# Editing a nanobody against an acyl carrier protein

A surface that mixes hydrophobic side chains with carboxylates poses a chemical problem: a binder must cover the greasy parts without stripping water from charges it cannot satisfy. The target here, an acyl carrier protein from Sphingomonadales, offers such a surface across its helices and loops. All structures and binding changes below are computational predictions rather than experimental observations.

Target sequence: MSSDPQTGSVVETSATDTDATLRAILRDVLALDAAKVASFDADTGLFGYLPELDSMAVAGLLTEMEDRLDIIIDDDEVDGEMLETYGALLAFSEAKRGQ

Starting nanobody: DVQLVESGGGLVQAGGSLRVSCAASGRFFSALDMGWFRQAPGKEREFVAAITSGGGSTYYADSVKGRFTISRDSAKNTVYLQMNSLKPEDTAVYYCAAVFFLDDPYITDEDEYDYWGQGTQVTVSS

Folding the sequences together gives this model.
């Protein structure tokens, strides 16, 4: 349990840190530099923008997300929008973990 | 990972019909865009038909339009190509291909497809 040091409000710990886990998944699956992955922001393009995330990487990435985020991704939830930017993928992951 | 296996090829007389199938294994079949390509002896591989994920929009080469129908059965992870009014010119090895998230302008471009089967021979006798 941690708190926000600026206001004293509750700050979630690394157990809710989907952002950090998702960066690690992308790094490991796509063999990216840690510094590159750390630089991603919400607008960072993924599918169609990162050469390493091609169509052949998609199923492997989603499978690792299921394993490491402990979520279930249904086939009909998979589309280009969820993989378009880092922000979209993070939002999808957070929504799935909240279930 | 995605693996594709074609079946249903064979010998058929001109004017006849044949259905070839492409069974997909692996996860996330419903999200794949799927296509059929063919290669006749001594010729380059050419686009035949495609079906997109989601709504299932279909596309056909002019040479097969009206004679061939592509369809998919998500429960069986399978794509079909129903070939009617077959001509000797349809003789070829038919390949199933797949890819995630293909844009419409590129649906006929074989270089955009990442997963390929080994092919099934269709021979149309005169």
């Amino acid at each position: 349990m941690s708190s926000d040091p600026q206001t004293g409000s509750v700050v979630e710990t690394s157990a809710t840190d989907t952002d950090a886990t998702l960066r690690a998944i992308l790094r490991d699956v796509l063999a990216l530099d840690a510094a590159k992955v750390a630089s991603f922001d919400a607008d960072t393009g993924l599918f169609g923008y990162l050469p390493e995330l091609d169509s052949m990487a998609v199923a492997g990435l989603l499978t690792e997300m299921e394993d490491r985020l402990d979520i279930i991704i249904d086939d009909d939830e998979v589309d280009g929008e969820m993989l378009e930017t880092y922000g979209a993928l993070l939002a999808f992951s957070e929504a799935k973990r909240g279930q | 990972d995605v693996q594709l296996v074609e079946s249903g090829g064979g010998l058929v007389q001109a004017g006849g019909s044949l259905r070839v199938s492409c069974a997909a294994s692996g996860r996330f079949f419903s999200a794949l865009d799927m296509g059929w390509f063919r290669q006749a002896p001594g010729k380059e591989r050419e686009f035949v038909a495609a079906i997109t994920s989601g709504g299932g929009s279909t596309y056909y080469a002019d040479s097969v339009k009206g004679r061939f129908t592509i369809s998919r059965d998500s429960a069986k992870n399978t794509v079909y190509l129903q070939m009617n009014s077959l001509k000797p010119e349809d003789t070829a090895v038919y390949y199933c291909a797949a890819v995630f998230f293909l844009d419409d302008p590129y649906i006929t471009d074989e270089d955009e497809y990442d997963y390929w089967g080994q092919g099934t021979q269709v021979t149309v006798s005169s």

Numbering is sequential along each chain, not by an antibody scheme. In the nanobody's CDR1 loop, Arg27 pairs with target Glu66, Phe28 lies against target Ala59, Leu62, Ile73, Asp75 and Val78, and the backbone of residues 28 to 30 hydrogen-bonds to target Asp75. In CDR3, Phe100 covers target Ser55, Val58 and Ala59, while Phe101 meets target Phe47, Val58, Val78, Asp79, Gly80 and Leu83. Binder Asp114 and Tyr115 sit by target Ser55 and Met56.

Each round edits the template, meaning the best design so far, and is compared with it. Edited residues always belong to the binder.

Round 1. Phe28 to Gln in CDR1 and Phe101 to Ile in CDR3 are predicted to weaken binding greatly. No reliable bound arrangement emerges, so the new contacts are unknown. Both rings covered broad, mostly hydrophobic patches of the target, which a polar amide and a smaller branched side chain would probably cover less well. The starting design remains the template.

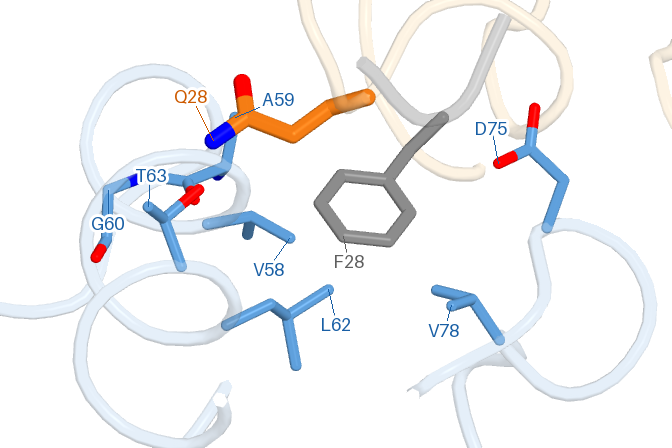
Phe28 to Gln, laid onto the earlier pose near target Ala59, Leu62 and Val78, with the old side chain gray, the new one orange and target residues blue. The close-ups each come from a single predicted structure, whose polar contacts are dashed; the description keeps to bonds found in a majority of the models.

Round 2. With Arg27 to Ala, Phe29 to His and Phe101 to Asn, predicted binding is reduced. Ala27 cannot form the salt bridge to target Glu66, His29 only grazes target Asp75, and Asn101 finds no lasting contact. Binder Leu102 now reaches target Phe47, but binder Phe100 loses hold of target Ser55. The lost charge pair and the vacated hydrophobic patch are both plausible causes, and the template stands.

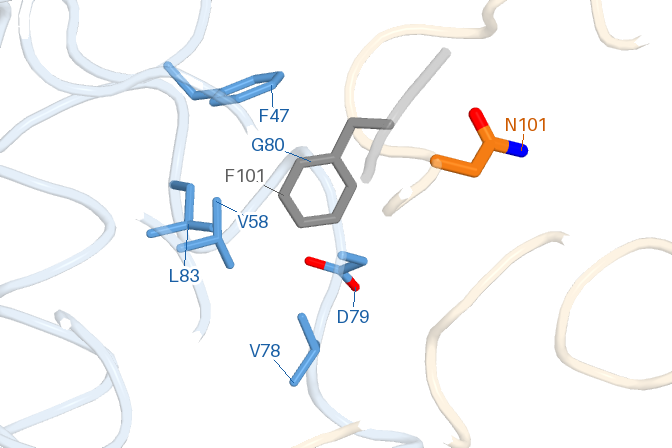
Phe101 to Asn, shown with target Phe47, Val58, Val78 and Leu83.

Round 3. Phe28 to Met, Phe29 to Asp and Phe100 to Glu give a design far inferior by the computed score. The model cannot place it with confidence. In the template's pose, Asp29 would lie near target Asp75 and Glu100 against target Val58 and Ala59, suggesting charge repulsion and costly loss of water. None of the edits is kept.

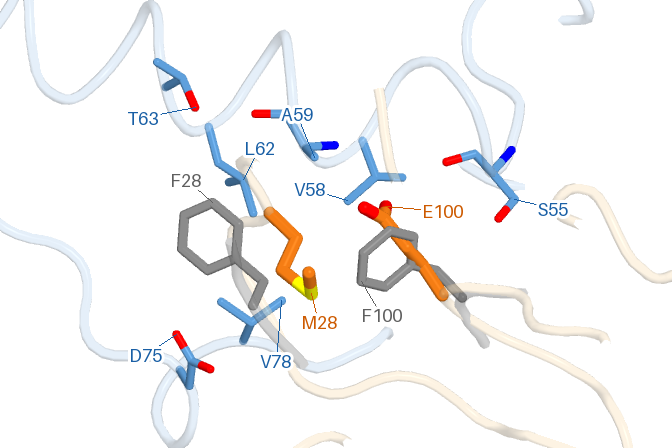
Phe28 to Met and Phe100 to Glu, overlaid on the earlier pose beside target Val58, Ala59 and Leu62.

Round 4. Three adjacent CDR1 edits, Arg27 to Asn, Phe28 to His and Phe29 to Leu, sharply reduce predicted binding. The pose is too uncertain to read. Asparagine lacks the charge that paired with target Glu66, and histidine, though aromatic, is smaller and more polar than phenylalanine, so it may suit target Leu62 and Ile73 poorly. The template is unchanged.

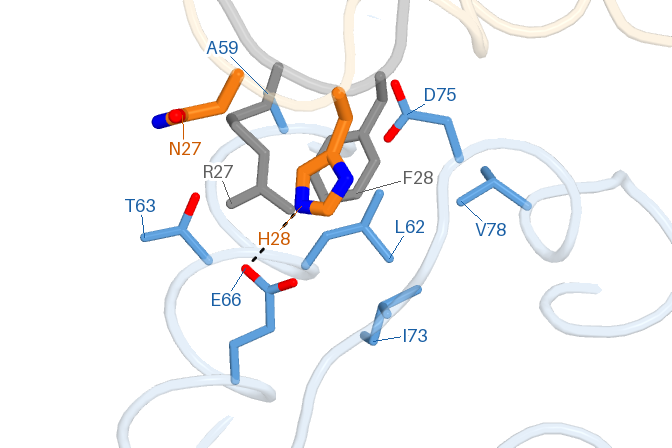
Phe28 to His and Arg27 to Asn, with target Leu62, Glu66 and Ile73.

Round 5. For Phe28 to Tyr, Ser30 to Asn and Ala31 to Lys, the prediction is much weaker binding. No trustworthy complex results, and the edits are dropped. Ala31 had rested against target Val78, where a long, charged lysine may fit badly. Tyr28 also brings a hydroxyl to a largely nonpolar patch, while Asn30 adds bulk beside target Asp75.

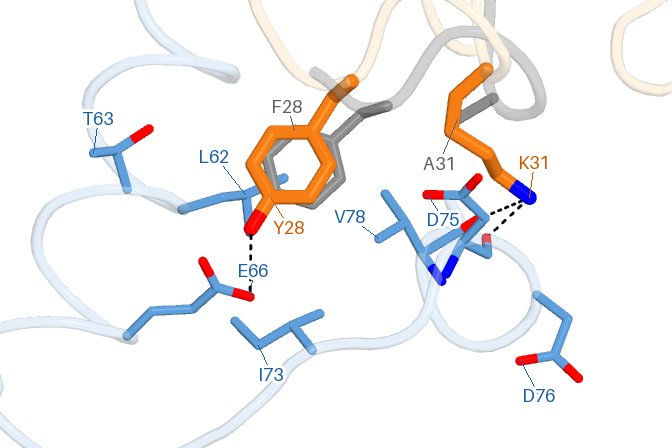
Phe28 to Tyr and Ala31 to Lys, near target Leu62, Asp75 and Val78.

Round 6. Ser30 to Tyr in CDR1 and Asp114 to Trp in CDR3 lower predicted binding by a large margin. Ser30 had nestled against target Asp75, and Asp114 had hydrogen-bonded to target Ser55 while touching Met56. Large rings may crowd both places, although without a dependable pose this is only an inference. The template stays.

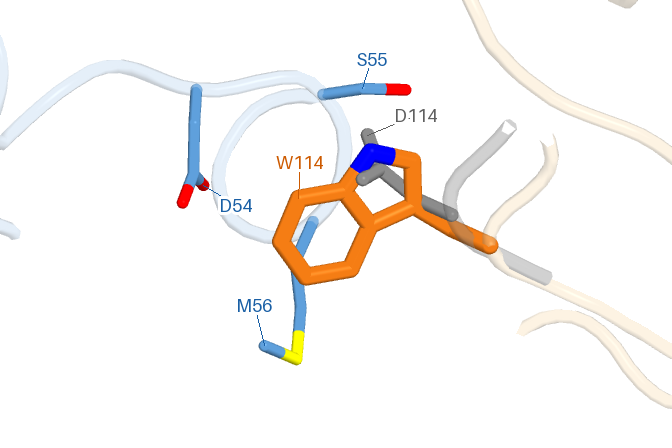
Asp114 to Trp, alongside target Asp54, Ser55 and Met56.

Round 7. After Phe28 to Ile and Phe100 to Leu, the design is far inferior by the predicted score. Its position on the target is unresolved. Both replacements are hydrophobic, so greasiness alone appears insufficient: at one or both positions, the reach and flat face of a ring may matter around target Ala59. Neither edit is retained.

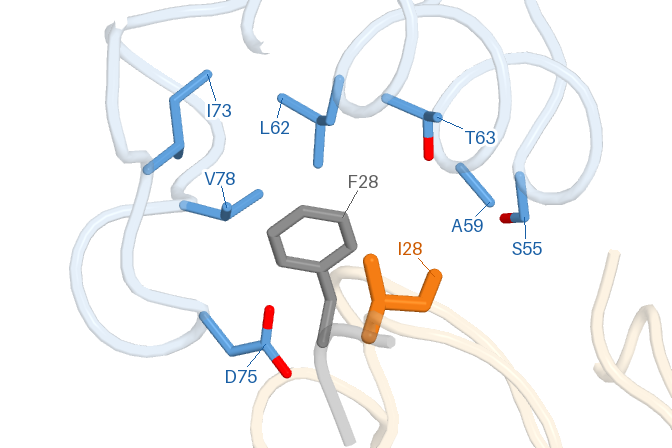
Phe28 to Ile, with target Ala59, Leu62, Ile73 and Val78.

Round 8. Arg27 to Val and Ser30 to Ala in CDR1, with Val99 to Thr in CDR3, are predicted to weaken binding. Val27 touches target Ala59 but gives up the salt bridge to Glu66 and the hydrogen bond to the Ile73 backbone. Ala30 preserves the contacts with target Asp75, and Thr99 adds a hydrogen bond to target Ser55. Losing arginine is the likeliest cost, and the template holds.

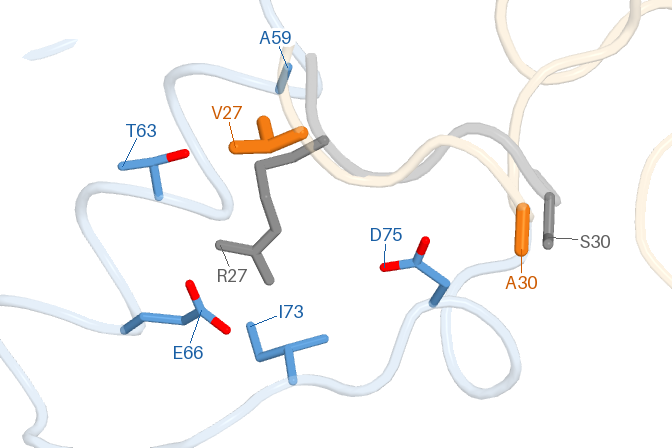
Arg27 to Val and Ser30 to Ala, beside target Ala59, Glu66 and Asp75.

Round 9. Combining Phe28 to Ile with Asp114 to Asn greatly reduces predicted binding. Again the model settles on no convincing pose. Asparagine is close to aspartate in size and could still hydrogen-bond to target Ser55, so suspicion falls on Ile28, shared with round 7, though it is not tested alone. The starting design continues as template.

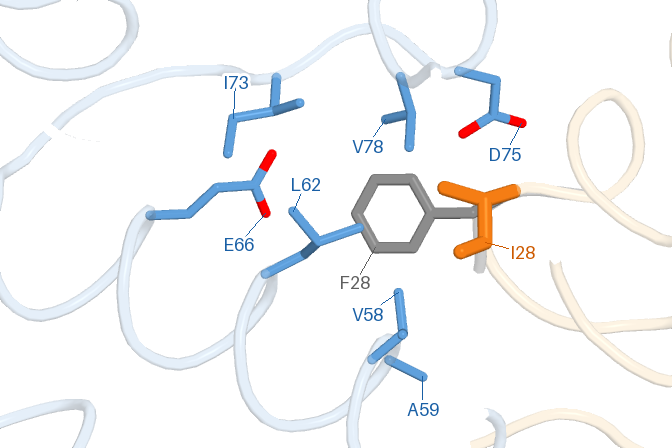
Phe28 to Ile, among target Val58, Leu62, Ile73 and Val78.

Round 10. With Gly54 to Lys in CDR2 and Asp104 to Pro in CDR3, predicted binding is improved. Neither position had a steady contact, but Lys54 now forms a salt bridge with target Asp79. Pro104 stays off the target, and may help by stiffening its loop or removing a negative charge near an acidic partner. At target Asp75, a side-chain hydrogen bond from binder Ser30 replaces the backbone bond from Phe29. This design becomes the template.

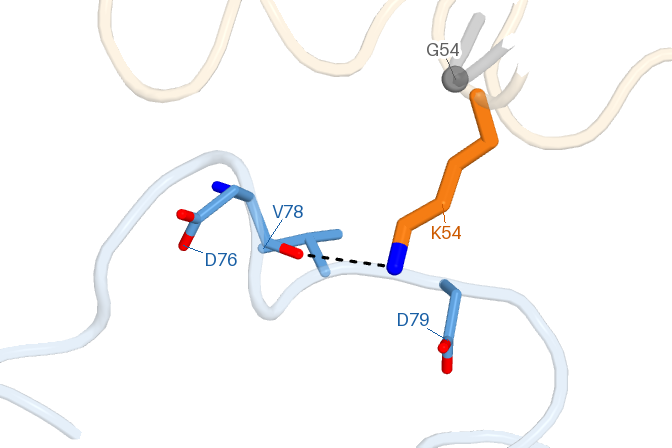
Gly54 to Lys, shown with target Asp76, Val78 and Asp79.

Round 11. Phe28 to Tyr, Ser30 to Ala and Phe100 to Met leave the design inferior by the computed score. Tyr28 hydrogen-bonds to target Glu66 but loses Ile73, Asp75 and Val78, as if its hydroxyl draws the ring away. Ala30 makes no hydrogen bond to target Asp75, and Met100 no longer covers target Ala59. Binder Asp114 also comes close to the like charge of target Asp54. The round 10 template remains.

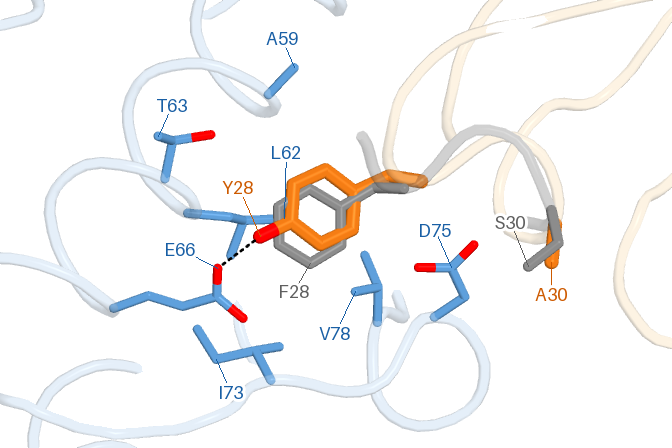
Phe28 to Tyr and Ser30 to Ala, with target Leu62, Glu66, Ile73 and Asp75.

Round 12. Predicted binding is reduced by Phe29 to Trp, Val99 to Ala and Phe101 to Trp. Trp101 reaches the same target residues as phenylalanine, while positions 29 and 99 still only brush the target. Binder Arg27 and Phe28 regain hydrogen bonds, and Ser30 loosens its hold on target Asp75. These contacts do not clearly explain the result, and the edits are set aside.

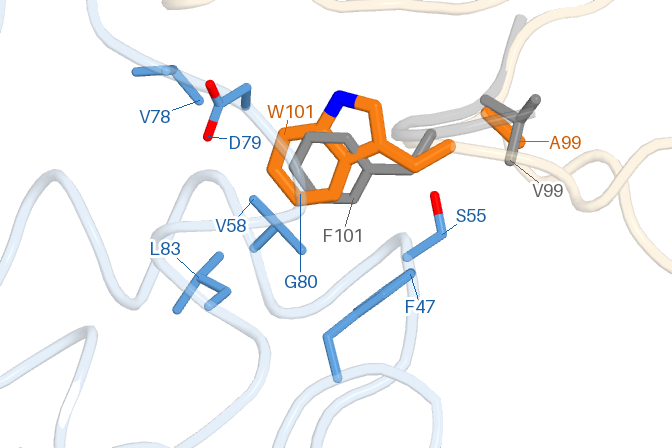
Phe101 to Trp and Val99 to Ala, near target Phe47, Ser55, Val58 and Leu83.

Round 13. Thr52 to Leu and Gly55 to Asp in CDR2, with Asp114 to Ala in CDR3, are predicted to strengthen binding. Neither CDR2 position holds the target before or after. Ala114 gives up the hydrogen bond to target Ser55 and most contact with Met56, and the salt bridge from binder Lys54 disappears. The contacts thus offer no explanation, although removing a carboxylate near target Asp54 might ease repulsion. All three edits enter the template.

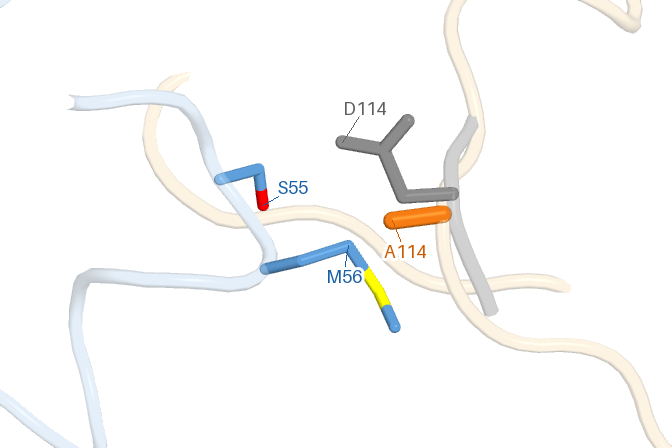
Asp114 to Ala, next to target Ser55 and Met56.

Round 14. Ser30 to Gly in CDR1, with Glu110 to Pro and Tyr113 to Trp in CDR3, yields a design superior by the computed score. Gly30 keeps only the backbone hydrogen bond to target Asp75, and binder Phe28 slips off that residue. Positions 110 and 113 make no stable target contact in either form. Any benefit may come from loop shape or one less negative charge. This is the new template.

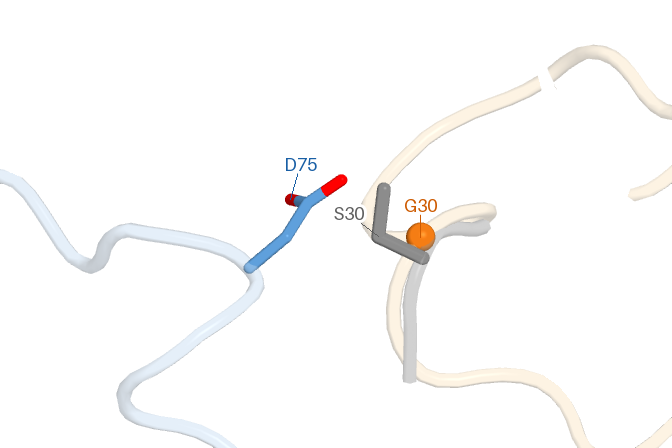
Ser30 to Gly, beside target Asp75.

Round 15. Gly30 to Ser, Pro104 to Asp and Ala114 to Asp, each restoring a starting residue, are predicted to weaken binding severely. Yet Ser30 recovers its side-chain contacts with target Asp75, and Asp114 again engages target Ser55 and Met56. Asp104 remains out of contact. More contacts evidently need not mean a better prediction; two added negative charges or the loss of proline may outweigh them. The round 14 template is kept.

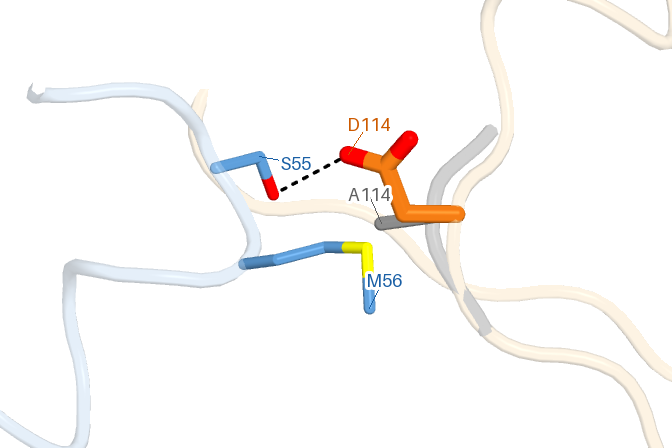
Ala114 to Asp, with target Ser55 and Met56.

Round 16. Two CDR3 edits, Phe101 to His and Tyr115 to Trp, bring a steep fall in predicted binding. His101 retains only target Phe47 from the broad patch that phenylalanine covered, and binder Phe28 loses target Ala59. Trp115 adds contact with target Ser55 while keeping Met56. The smaller, more polar ring at 101 is the probable liability, and the template is unchanged.

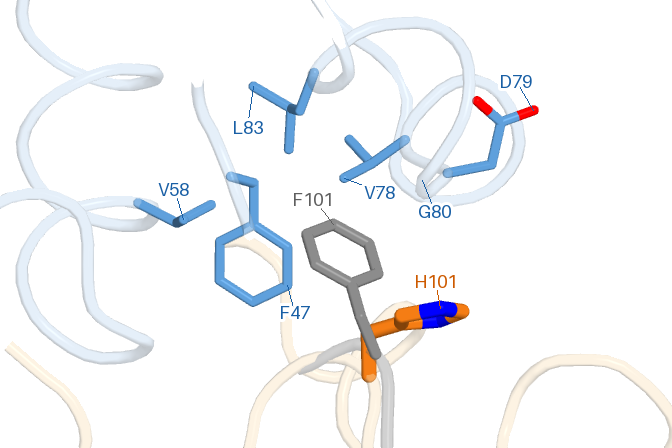
Phe101 to His, shown with target Phe47, Val58, Val78 and Leu83.

Round 17. With Arg27 to Lys, Phe100 to Tyr and Phe101 to Gln, predicted binding is greatly reduced. Lys27 maintains the salt bridge to target Glu66, and Tyr100 keeps most of its predecessor's contacts. Gln101 hydrogen-bonds to the backbone of target Gly80 but abandons Val58, Val78 and Leu83, which suggests that one polar bond cannot replace that hydrophobic cover. These edits are discarded.

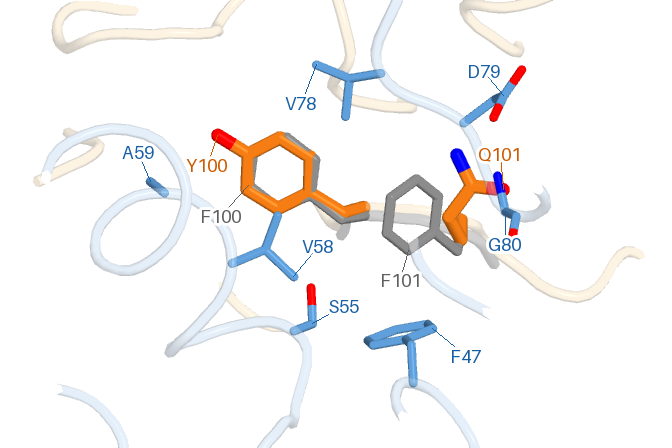
Phe101 to Gln and Phe100 to Tyr, with target Phe47, Val58, Ala59 and Gly80.

The best design overall comes from round 14 and carries the edits of rounds 10, 13 and 14. Its predicted binding is far better than the start's, and its interface is modelled with confidence.

Final nanobody: DVQLVESGGGLVQAGGSLRVSCAASGRFFGALDMGWFRQAPGKEREFVAAILSKDGSTYYADSVKGRFTISRDSAKNTVYLQMNSLKPEDTAVYYCAAVFFLDPPYITDPDEWAYWGQGTQVTVSS

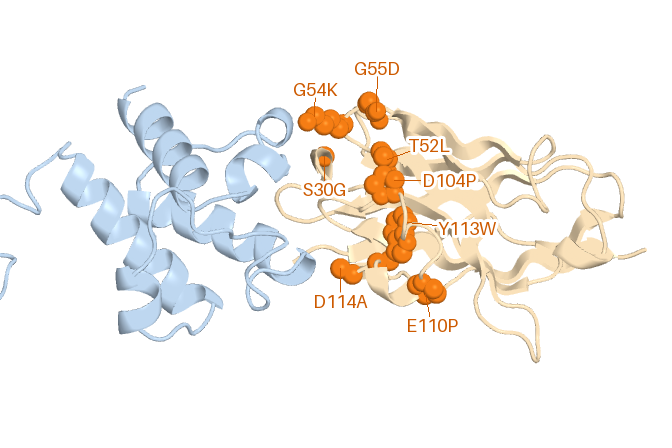
The whole final complex, with the target pale blue, the binder pale orange and side chains that differ from the start as orange spheres.

For this target, the predictions favor a core of three binder phenylalanines: Phe28 against target Ala59, Leu62, Ile73 and Val78; Phe100 over target Ser55, Val58 and Ala59; and Phe101 on the patch formed by target Phe47, Val58, Val78 and Leu83. Every design that replaces any of them fares worse, whether with polar, aliphatic or other aromatic residues, though none of these edits is tested alone.

Around that core, the predictions favor a positive side chain at binder position 27 for target Glu66, and a small residue at 30 whose backbone bonds to target Asp75. Binder Ala31 and Tyr115 complete the interface at target Val78 and Met56. The predicted gains come from combined edits at the rim or outside the interface, each set removing an acidic residue, although binder Asp55 shows that one can be accommodated away from the contact surface. Avoid bulk at binder positions 30 and 31, the return of carboxylates at 104 and 114, and any trade of hydrophobic cover for an extra hydrogen bond.